Side-chain changes in a minibinder against a Sphingobium DUF3617 family protein

The target is a DUF3617 family protein from Sphingobium: MVTMGLRVLAAGMALTMATGPLAAGPPRLSALDTVQPGEWELRSLDREDAGQRRMCVRDPRQLLQTEHPRSQCRLFVVKDEPTAASVTYDCAQAGGGRTDVRVETPRLVQVRSQGVANGAPFSRTLEARRVGACR

The starting design is a 77-residue minibinder: GRRIVKVDLTLIEAEGGRYKVSQLADSDDITEFDPPVPVAFVERKTLAEARAAQEELERELRRRLPGAEIRLEYLEQ

Modelled complex:
Amino acid sequence: MVTMGLRVLAAGMALTMATGPLAAGPPRLSALDTVQPGEWELRSLDREDAGQRRMCVRDPRQLLQTEHPRSQCRLFVVKDEPTAASVTYDCAQAGGGRTDVRVETPRLVQVRSQGVANGAPFSRTLEARRVGACR
Amino acid sequence: GRRIVKVDLTLIEAEGGRYKVSQLADSDDITEFDPPVPVAFVERKTLAEARAAQEELERELRRRLPGAEIRLEYLEQ
């Protein structure tokens, strides 16, 4: 008569890394750390008759996707320098693009962007300037 | 003078396990091309297919713009 008891493996230090996925927050870009939130005016430098456009910038990374302002886009960092950054961004069905920024002051940013928005190609060279608090 | 056309061919892993390749001119060169380098996005279901698309785009660029500076990128989140 042989009885084999089933052993429960007690090595269940399921010390898991129990954490949900670490927050994959948006990438930090050194150049944007100095950029002031607020109401910004975007002026096109590559179209003579372009008007000025305003946006409320709550997160300076909004300047990276000015042609996709309401899309949740994934950002991929190409360059991260003290006063300059470059990203590729993907907004899935809404398109995507490449943006280069150069931060001249906390209130003045040069933006160059190209890509596809809603099925149409775009190319923009913008001077973005903070003009006040958001309304 | 001779102008160096700069083109980025960037492969990313998109949402849902798909892969995108973008062909984008460097922004400071985009208006100086003749003929223009078209903006392109292509999407593939596998990395291997996306790399093949990236290579085909590179071959076409080298044929059209033999002096171009082409940067091949693969970016992960």
């Amino acid at each position: 008569m042989v009885t084999m008891g089933l052993r429960v493996l007690a090595a269940g230090m399921a010390l898991t890394m129990a954490t949900g996925p670490l927050a994959a927050g948006p990438p930090r870009l050194s150049a944007l750390d100095t950029v002031q939130p607020g109401e910004w005016e975007l002026r096109s430098l590559d179209r003579e008759d372009a008007g000025q456009r305003r946006m409320c910038v709550r997160d300076p990374r909004q300047l990276l996707q000015t042609e996709h302002p309401r899309s949740q886009c994934r950002l991929f960092v190409v360059k991260d320098e003290p006063t300059a950054a470059s990203v590729t961004y993907d907004c899935a069905q809404a398109g995507g693009g490449r943006t280069d920024v150069r931060v001249e002051t906390p209130r003045l940013v040069q933006v160059r962007s190209q890509g596809v928005a809603n099925g149409a190609p775009f190319s923009r060279t913008l001077e973005a300037r903070r003009v006040g608090a958001c309304r | 003078g001779r102008r160096i056309v700069k083109v980025d061919l960037t492969l990313i892993e998109a949402e849902g396990g798909r892969y995108k390749v973008s062909q984008l001119a460097d922004s400071d060169d985009i208006t100086e091309f003749d003929p223009p380098v078209p903006v392109a996005f292509v999407e593939r279901k596998t990395l291997a297919e996306a790399r093949a698309a990236q290579e085909e785009l590179e071959r076409e660029l080298r044929r059209r713009l033999p002096g171009a500076e082409i940067r091949l990128e693969y970016l992960e989140q």

The site lies mostly on the target's β-strands, where F76 and a run of glycines, G95 to G97, sit among charged residues such as D90, R98 and D100. In the starting design, binder I12 and L75 rest against target F76, binder K20 forms a salt bridge with target D90, and binder D8 and E73 pair with target R98.

All structures and effects here come from computation, not from experiment. Each mutant makes one change to the binder in the current lead, meaning the best design so far.

The predicted effect of D26T on binding is negative. This loop aspartate sits near target D100, so removing its charge should ease a repulsion. With threonine, however, the binder has no reliably modelled position on the target. The old contacts do not explain why, and D26 stays.

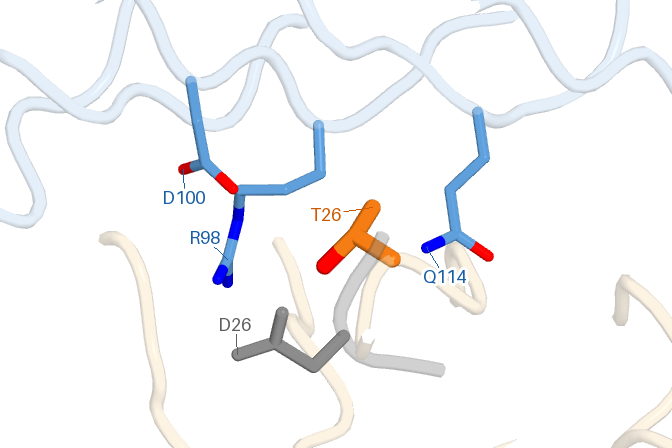
D26T, with the old side chain in gray, the new one in orange and target R98, D100 and Q114 in blue. The close-ups each come from a single predicted structure, whose polar contacts are dashed; only those that persist from model to model count as bonds in the text.

The S22M mutant is predicted to be a far better binder than the current lead. Serine, in strand 2, makes no consistent contact, whereas methionine reaches target T88. Binder I30 also gains contact with target D100, V101 and R102. The long, flexible, nonpolar side chain probably fills space that serine leaves empty. S22M is carried forward.

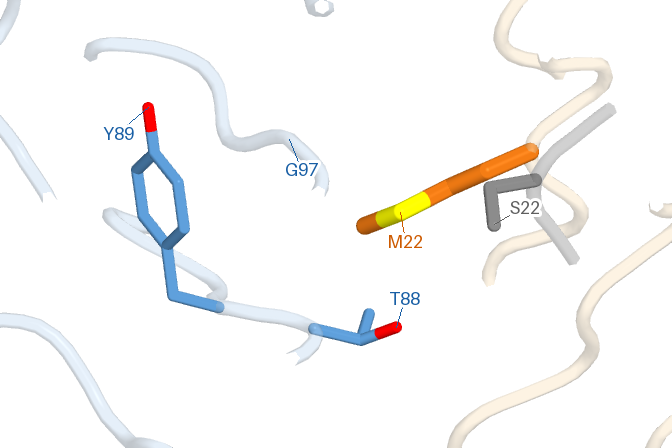
S22M beside target T88, Y89 and G97.

Predicted binding by the I12H mutant trails that of the current lead. Histidine keeps this strand 1 position against target F76 and D90 and adds a hydrogen bond to D90. But the binder shifts, and its K20 loses a hydrogen bond to the backbone of target A92. A flat, polar ring may fit here less well than a branched hydrocarbon.

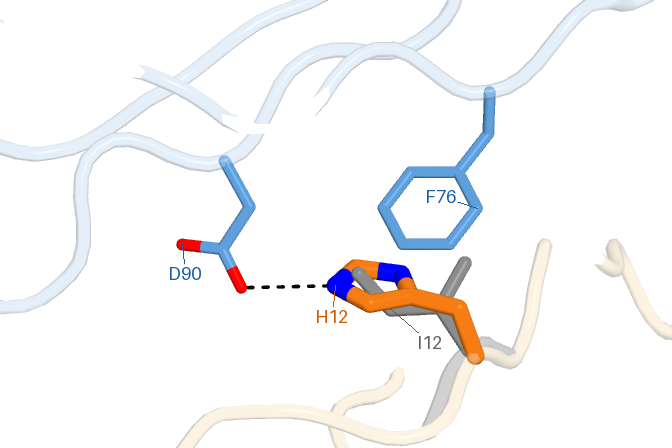
I12H beside target F76 and D90.

The bottom line on L75N is poorer predicted binding. Asparagine, in strand 4, still touches target F76 and adds a hydrogen bond to target T88. Leucine is probably the better partner for the aromatic ring, and a new hydrogen bond need not repay the cost of taking an amide out of water.

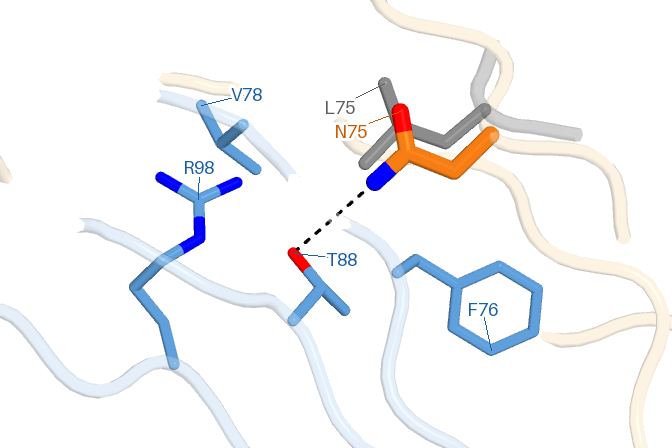
L75N beside target F76, V78, T88 and R98.

Following L75Y, the complex is predicted to be much less stable. Tyrosine retains leucine's contact with target F76 and extends to V78, but binder Q77 loses its hydrogen bonds to target R74 and the backbone of target L75. The larger ring seems to gain its reach by disturbing the end of the binder chain, so leucine stays.

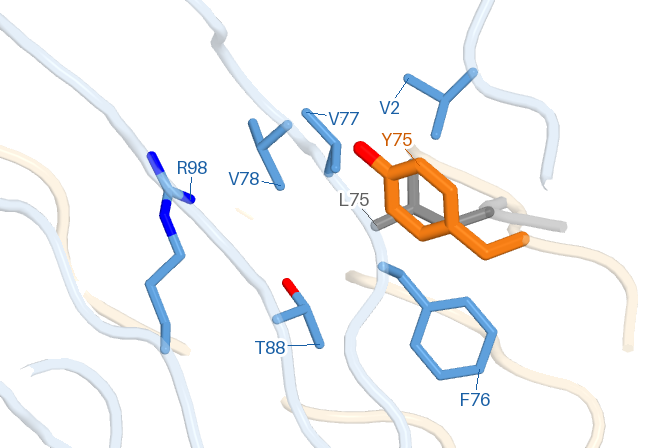
L75Y with nearby target residues, including F76, V78 and T88.

K20H has a negative effect on computed binding. From strand 2, lysine forms a salt bridge with target D90 and a hydrogen bond to the backbone of target A92. Histidine touches both residues and hydrogen-bonds to D90, but the salt bridge and backbone bond go, and the binder moves. Being shorter and mostly uncharged, histidine probably cannot do lysine's job.

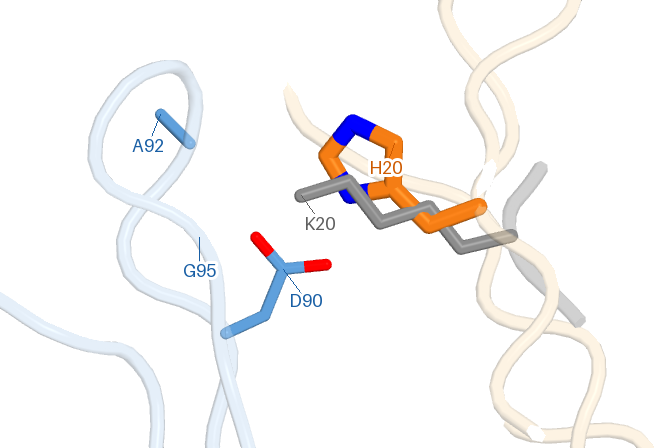
K20H beside target D90, A92 and G95.

In the models, the I12R mutant looks like a far worse binder than the current lead. Where isoleucine lies against target F76 and D90, arginine yields no trustworthy arrangement of the complex, despite the acidic partner nearby. Together with the histidine result, this suggests a preference for a compact, nonpolar side chain.

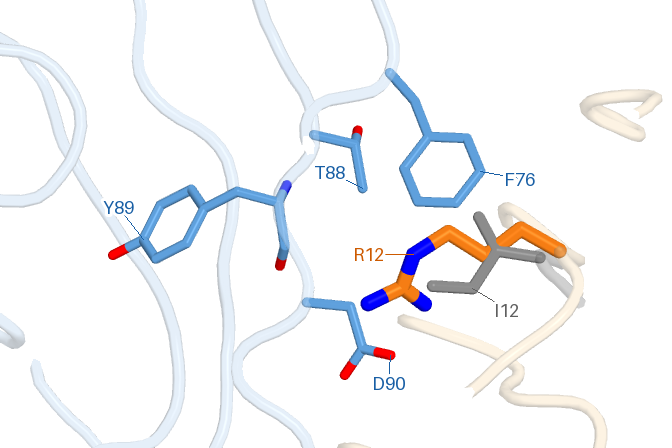
I12R beside target F76, T88, Y89 and D90.

Computed binding by the E13I mutant falls far behind that of the current lead. Both residues hydrogen-bond to target R74 through their backbone in strand 1, so the local contact does not explain the drop. The binder does shift, gaining contact with target G95, G97 and V116 while its K20 loses the bond to target A92.

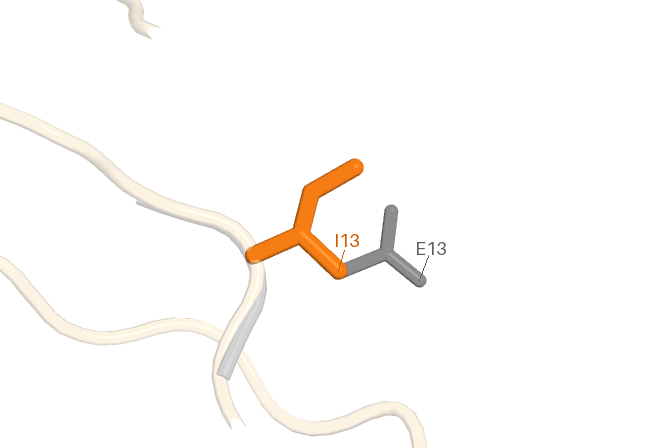
E13I, with no target residue close enough to be drawn.

For E15L, the bottom line is much poorer predicted binding. This strand 1 glutamate only grazes target R74, D90 and A92, yet with leucine the binder cannot be placed with confidence. A hydrophobic side chain may be ill suited to this charged edge of the site.

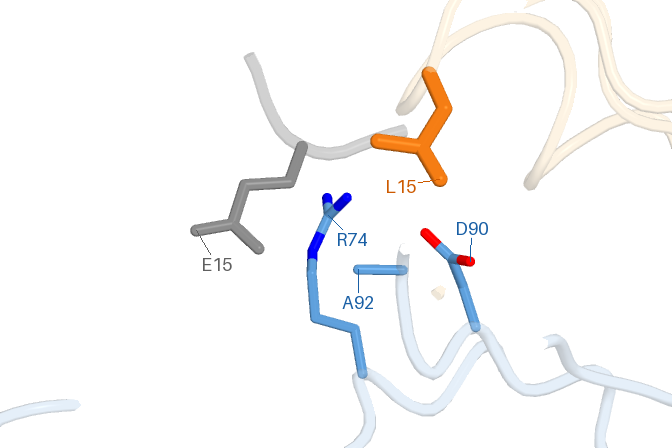
E15L beside target R74, D90 and A92.

After E73D, the modelled complex is much less stable. Glutamate in strand 4 forms a salt bridge with target R98, which aspartate hardly reaches. Binder I30 also loses contact with target D100, V101 and R102. The charge is unchanged and the side chain is just one methylene shorter, so reach is the likely problem.

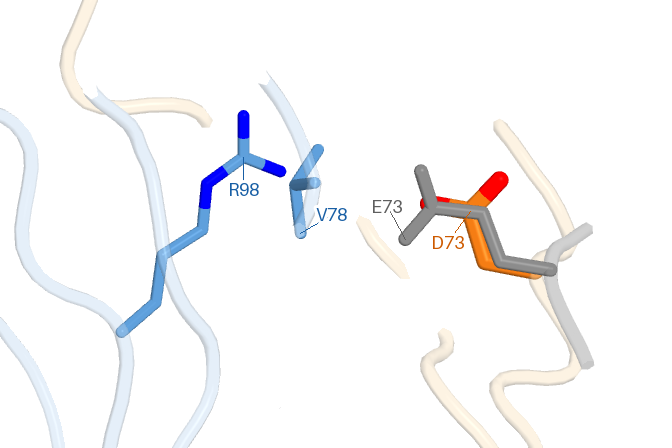
E73D beside target V78 and R98.

The expected effect of E15K on binding is negative. Like glutamate, lysine only brushes target R74 and D90, but binder K20 no longer lies snugly against D90. A positive charge may sit uneasily near target R74 and binder K20. The penalty is smaller than with leucine, consistent with a position that prefers to stay polar.

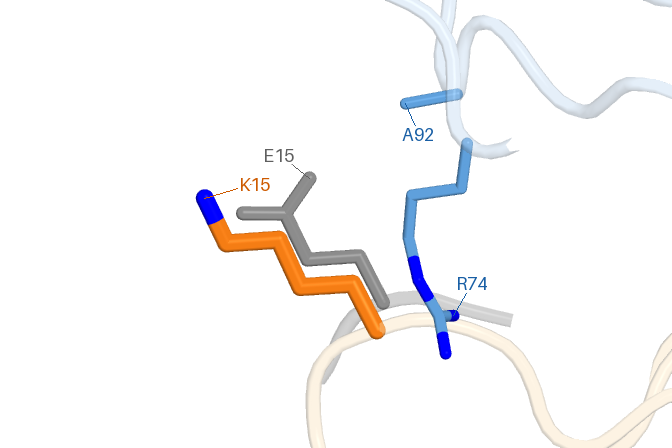
E15K beside target R74 and A92.

The L24S mutant is modelled as a worse binder than the current lead. Leucine in strand 2 lies against target R98 and Q114, while serine keeps only R98. Binder I30 and F41 lose some contacts too. Arginine and glutamine have hydrocarbon stems beneath their polar tips, and leucine probably covers these as a small serine cannot.

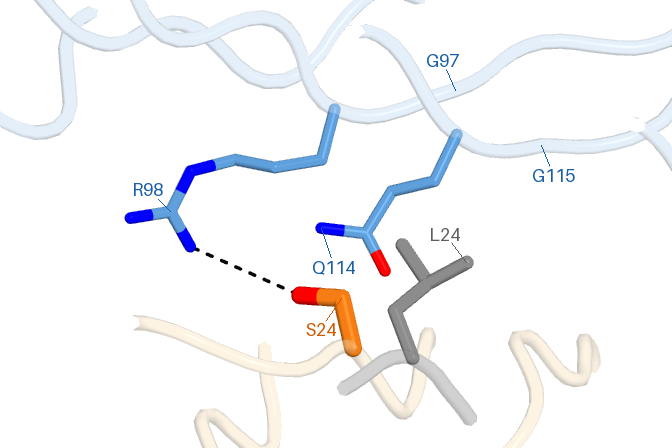
L24S beside target G97, R98, Q114 and G115.

Predicted binding by the F33R mutant surpasses that of the current lead. The loop phenylalanine rests on target D46 and T125, whereas arginine has no lasting contact. Instead, binder E32 now meets target D46 and S123, and binder I30 trades target D100, V101 and R102 for Q114. The benefit seems indirect: a residue comfortable in water may let its neighbours settle differently. F33R joins S22M in the current lead.

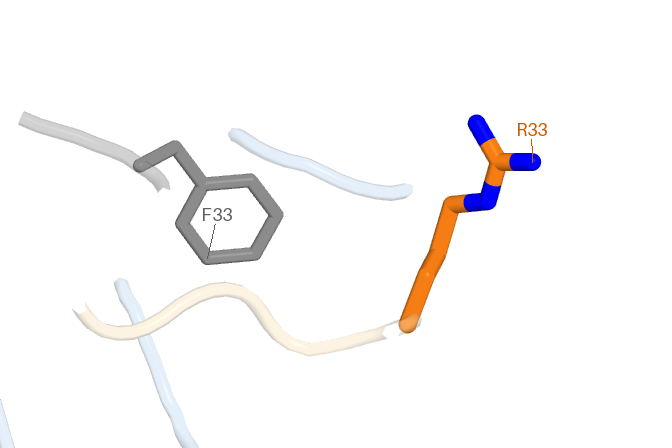
F33R, with no target residue close enough to be drawn.

E32Q comes down to much poorer predicted binding. In the current lead, this loop glutamate hydrogen-bonds to target S44 and the backbone of target T125, bonds through its own backbone to target D46, and touches target R47, S123 and R124. Glutamine holds none of these steadily. Since the two side chains are similar in size, the carboxylate appears to matter.

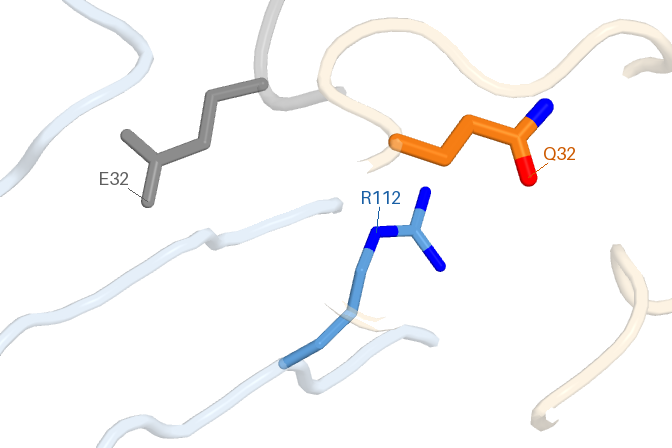
E32Q beside target R112.

With E32R, the complex is expected to be less stable. Arginine replaces the glutamate's network with backbone hydrogen bonds to target R112 and T125. Reversing the charge costs less than neutralising it, so charge alone cannot explain this position; those backbone bonds may partly compensate. E32 stays.

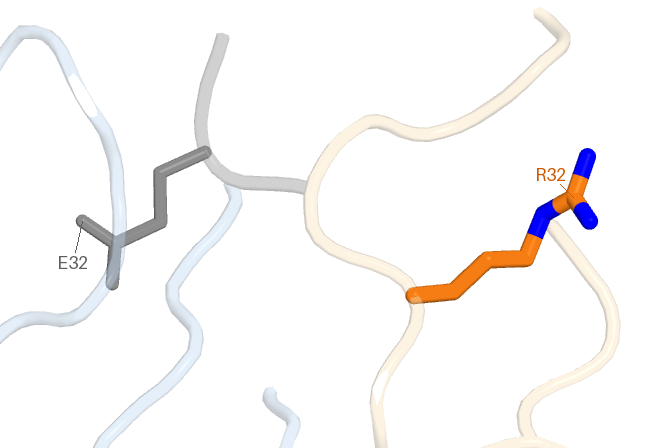
E32R, with no target residue close enough to be drawn.

The computed effect of A25N on binding is positive. Alanine and asparagine make the same backbone hydrogen bond from strand 2 to target Q114. Elsewhere, binder I30 gains contact with target S123, and binder V39 leaves target P121. The new side chain has no contact of its own that accounts for the gain. A25N is carried forward.

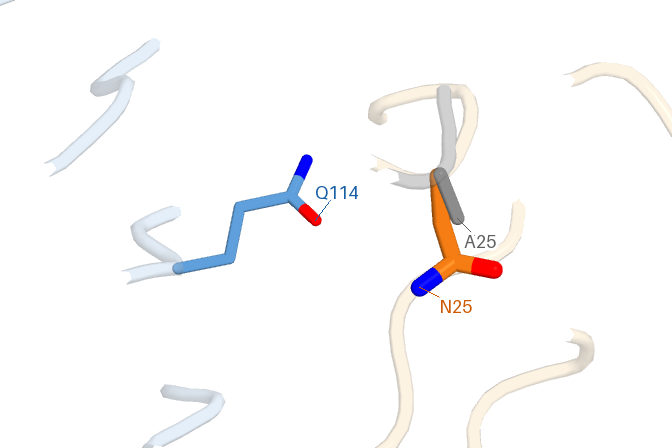
A25N beside target Q114.

By prediction, the P35L mutant looks like a far worse binder than the current lead. The loop proline scarcely meets target S123, but with leucine no dependable binding arrangement emerges. Proline restricts the backbone, so it may help shape the loop that presents binder I30 and E32. P35 stays.

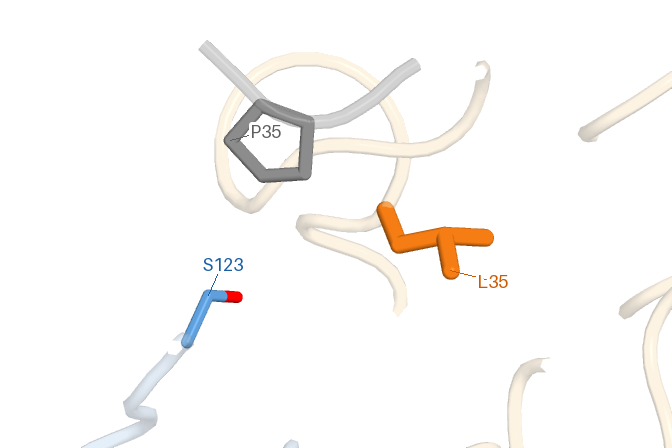
P35L beside target S123.

The best design overall carries S22M, A25N and F33R, and is predicted to bind far better than the start, with a confidently modelled interface: GRRIVKVDLTLIEAEGGRYKVMQLNDSDDITERDPPVPVAFVERKTLAEARAAQEELERELRRRLPGAEIRLEYLEQ

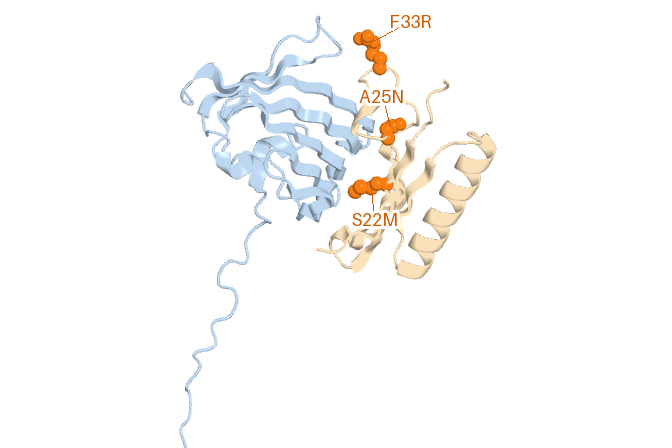
The whole final complex, with the target in pale blue, the binder in pale orange and side chains that differ from the start as orange spheres.

Against this target, the predictions favor nonpolar, nonaromatic side chains on the binder's strands: I12 and L75 against target F76, M22 against target T88, and L24 across target R98 and Q114. Around these they favor charges with enough reach, namely binder K20 for target D90, binder E73 for target R98, and binder E32, which in the final design hydrogen-bonds to target S44 and forms a salt bridge with target R47.

Binder positions with little side-chain contact matter too, and there the predictions prefer E13, E15, N25, D26, R33 and P35. They argue against polar or bulky replacements beside target F76, shortening binder K20, L24 or E73, removing the carboxylate of binder E32, and putting hydrophobic residues at binder positions 13 and 15. They also discourage adding a hydrogen bond or contact at the expense of interactions already in place.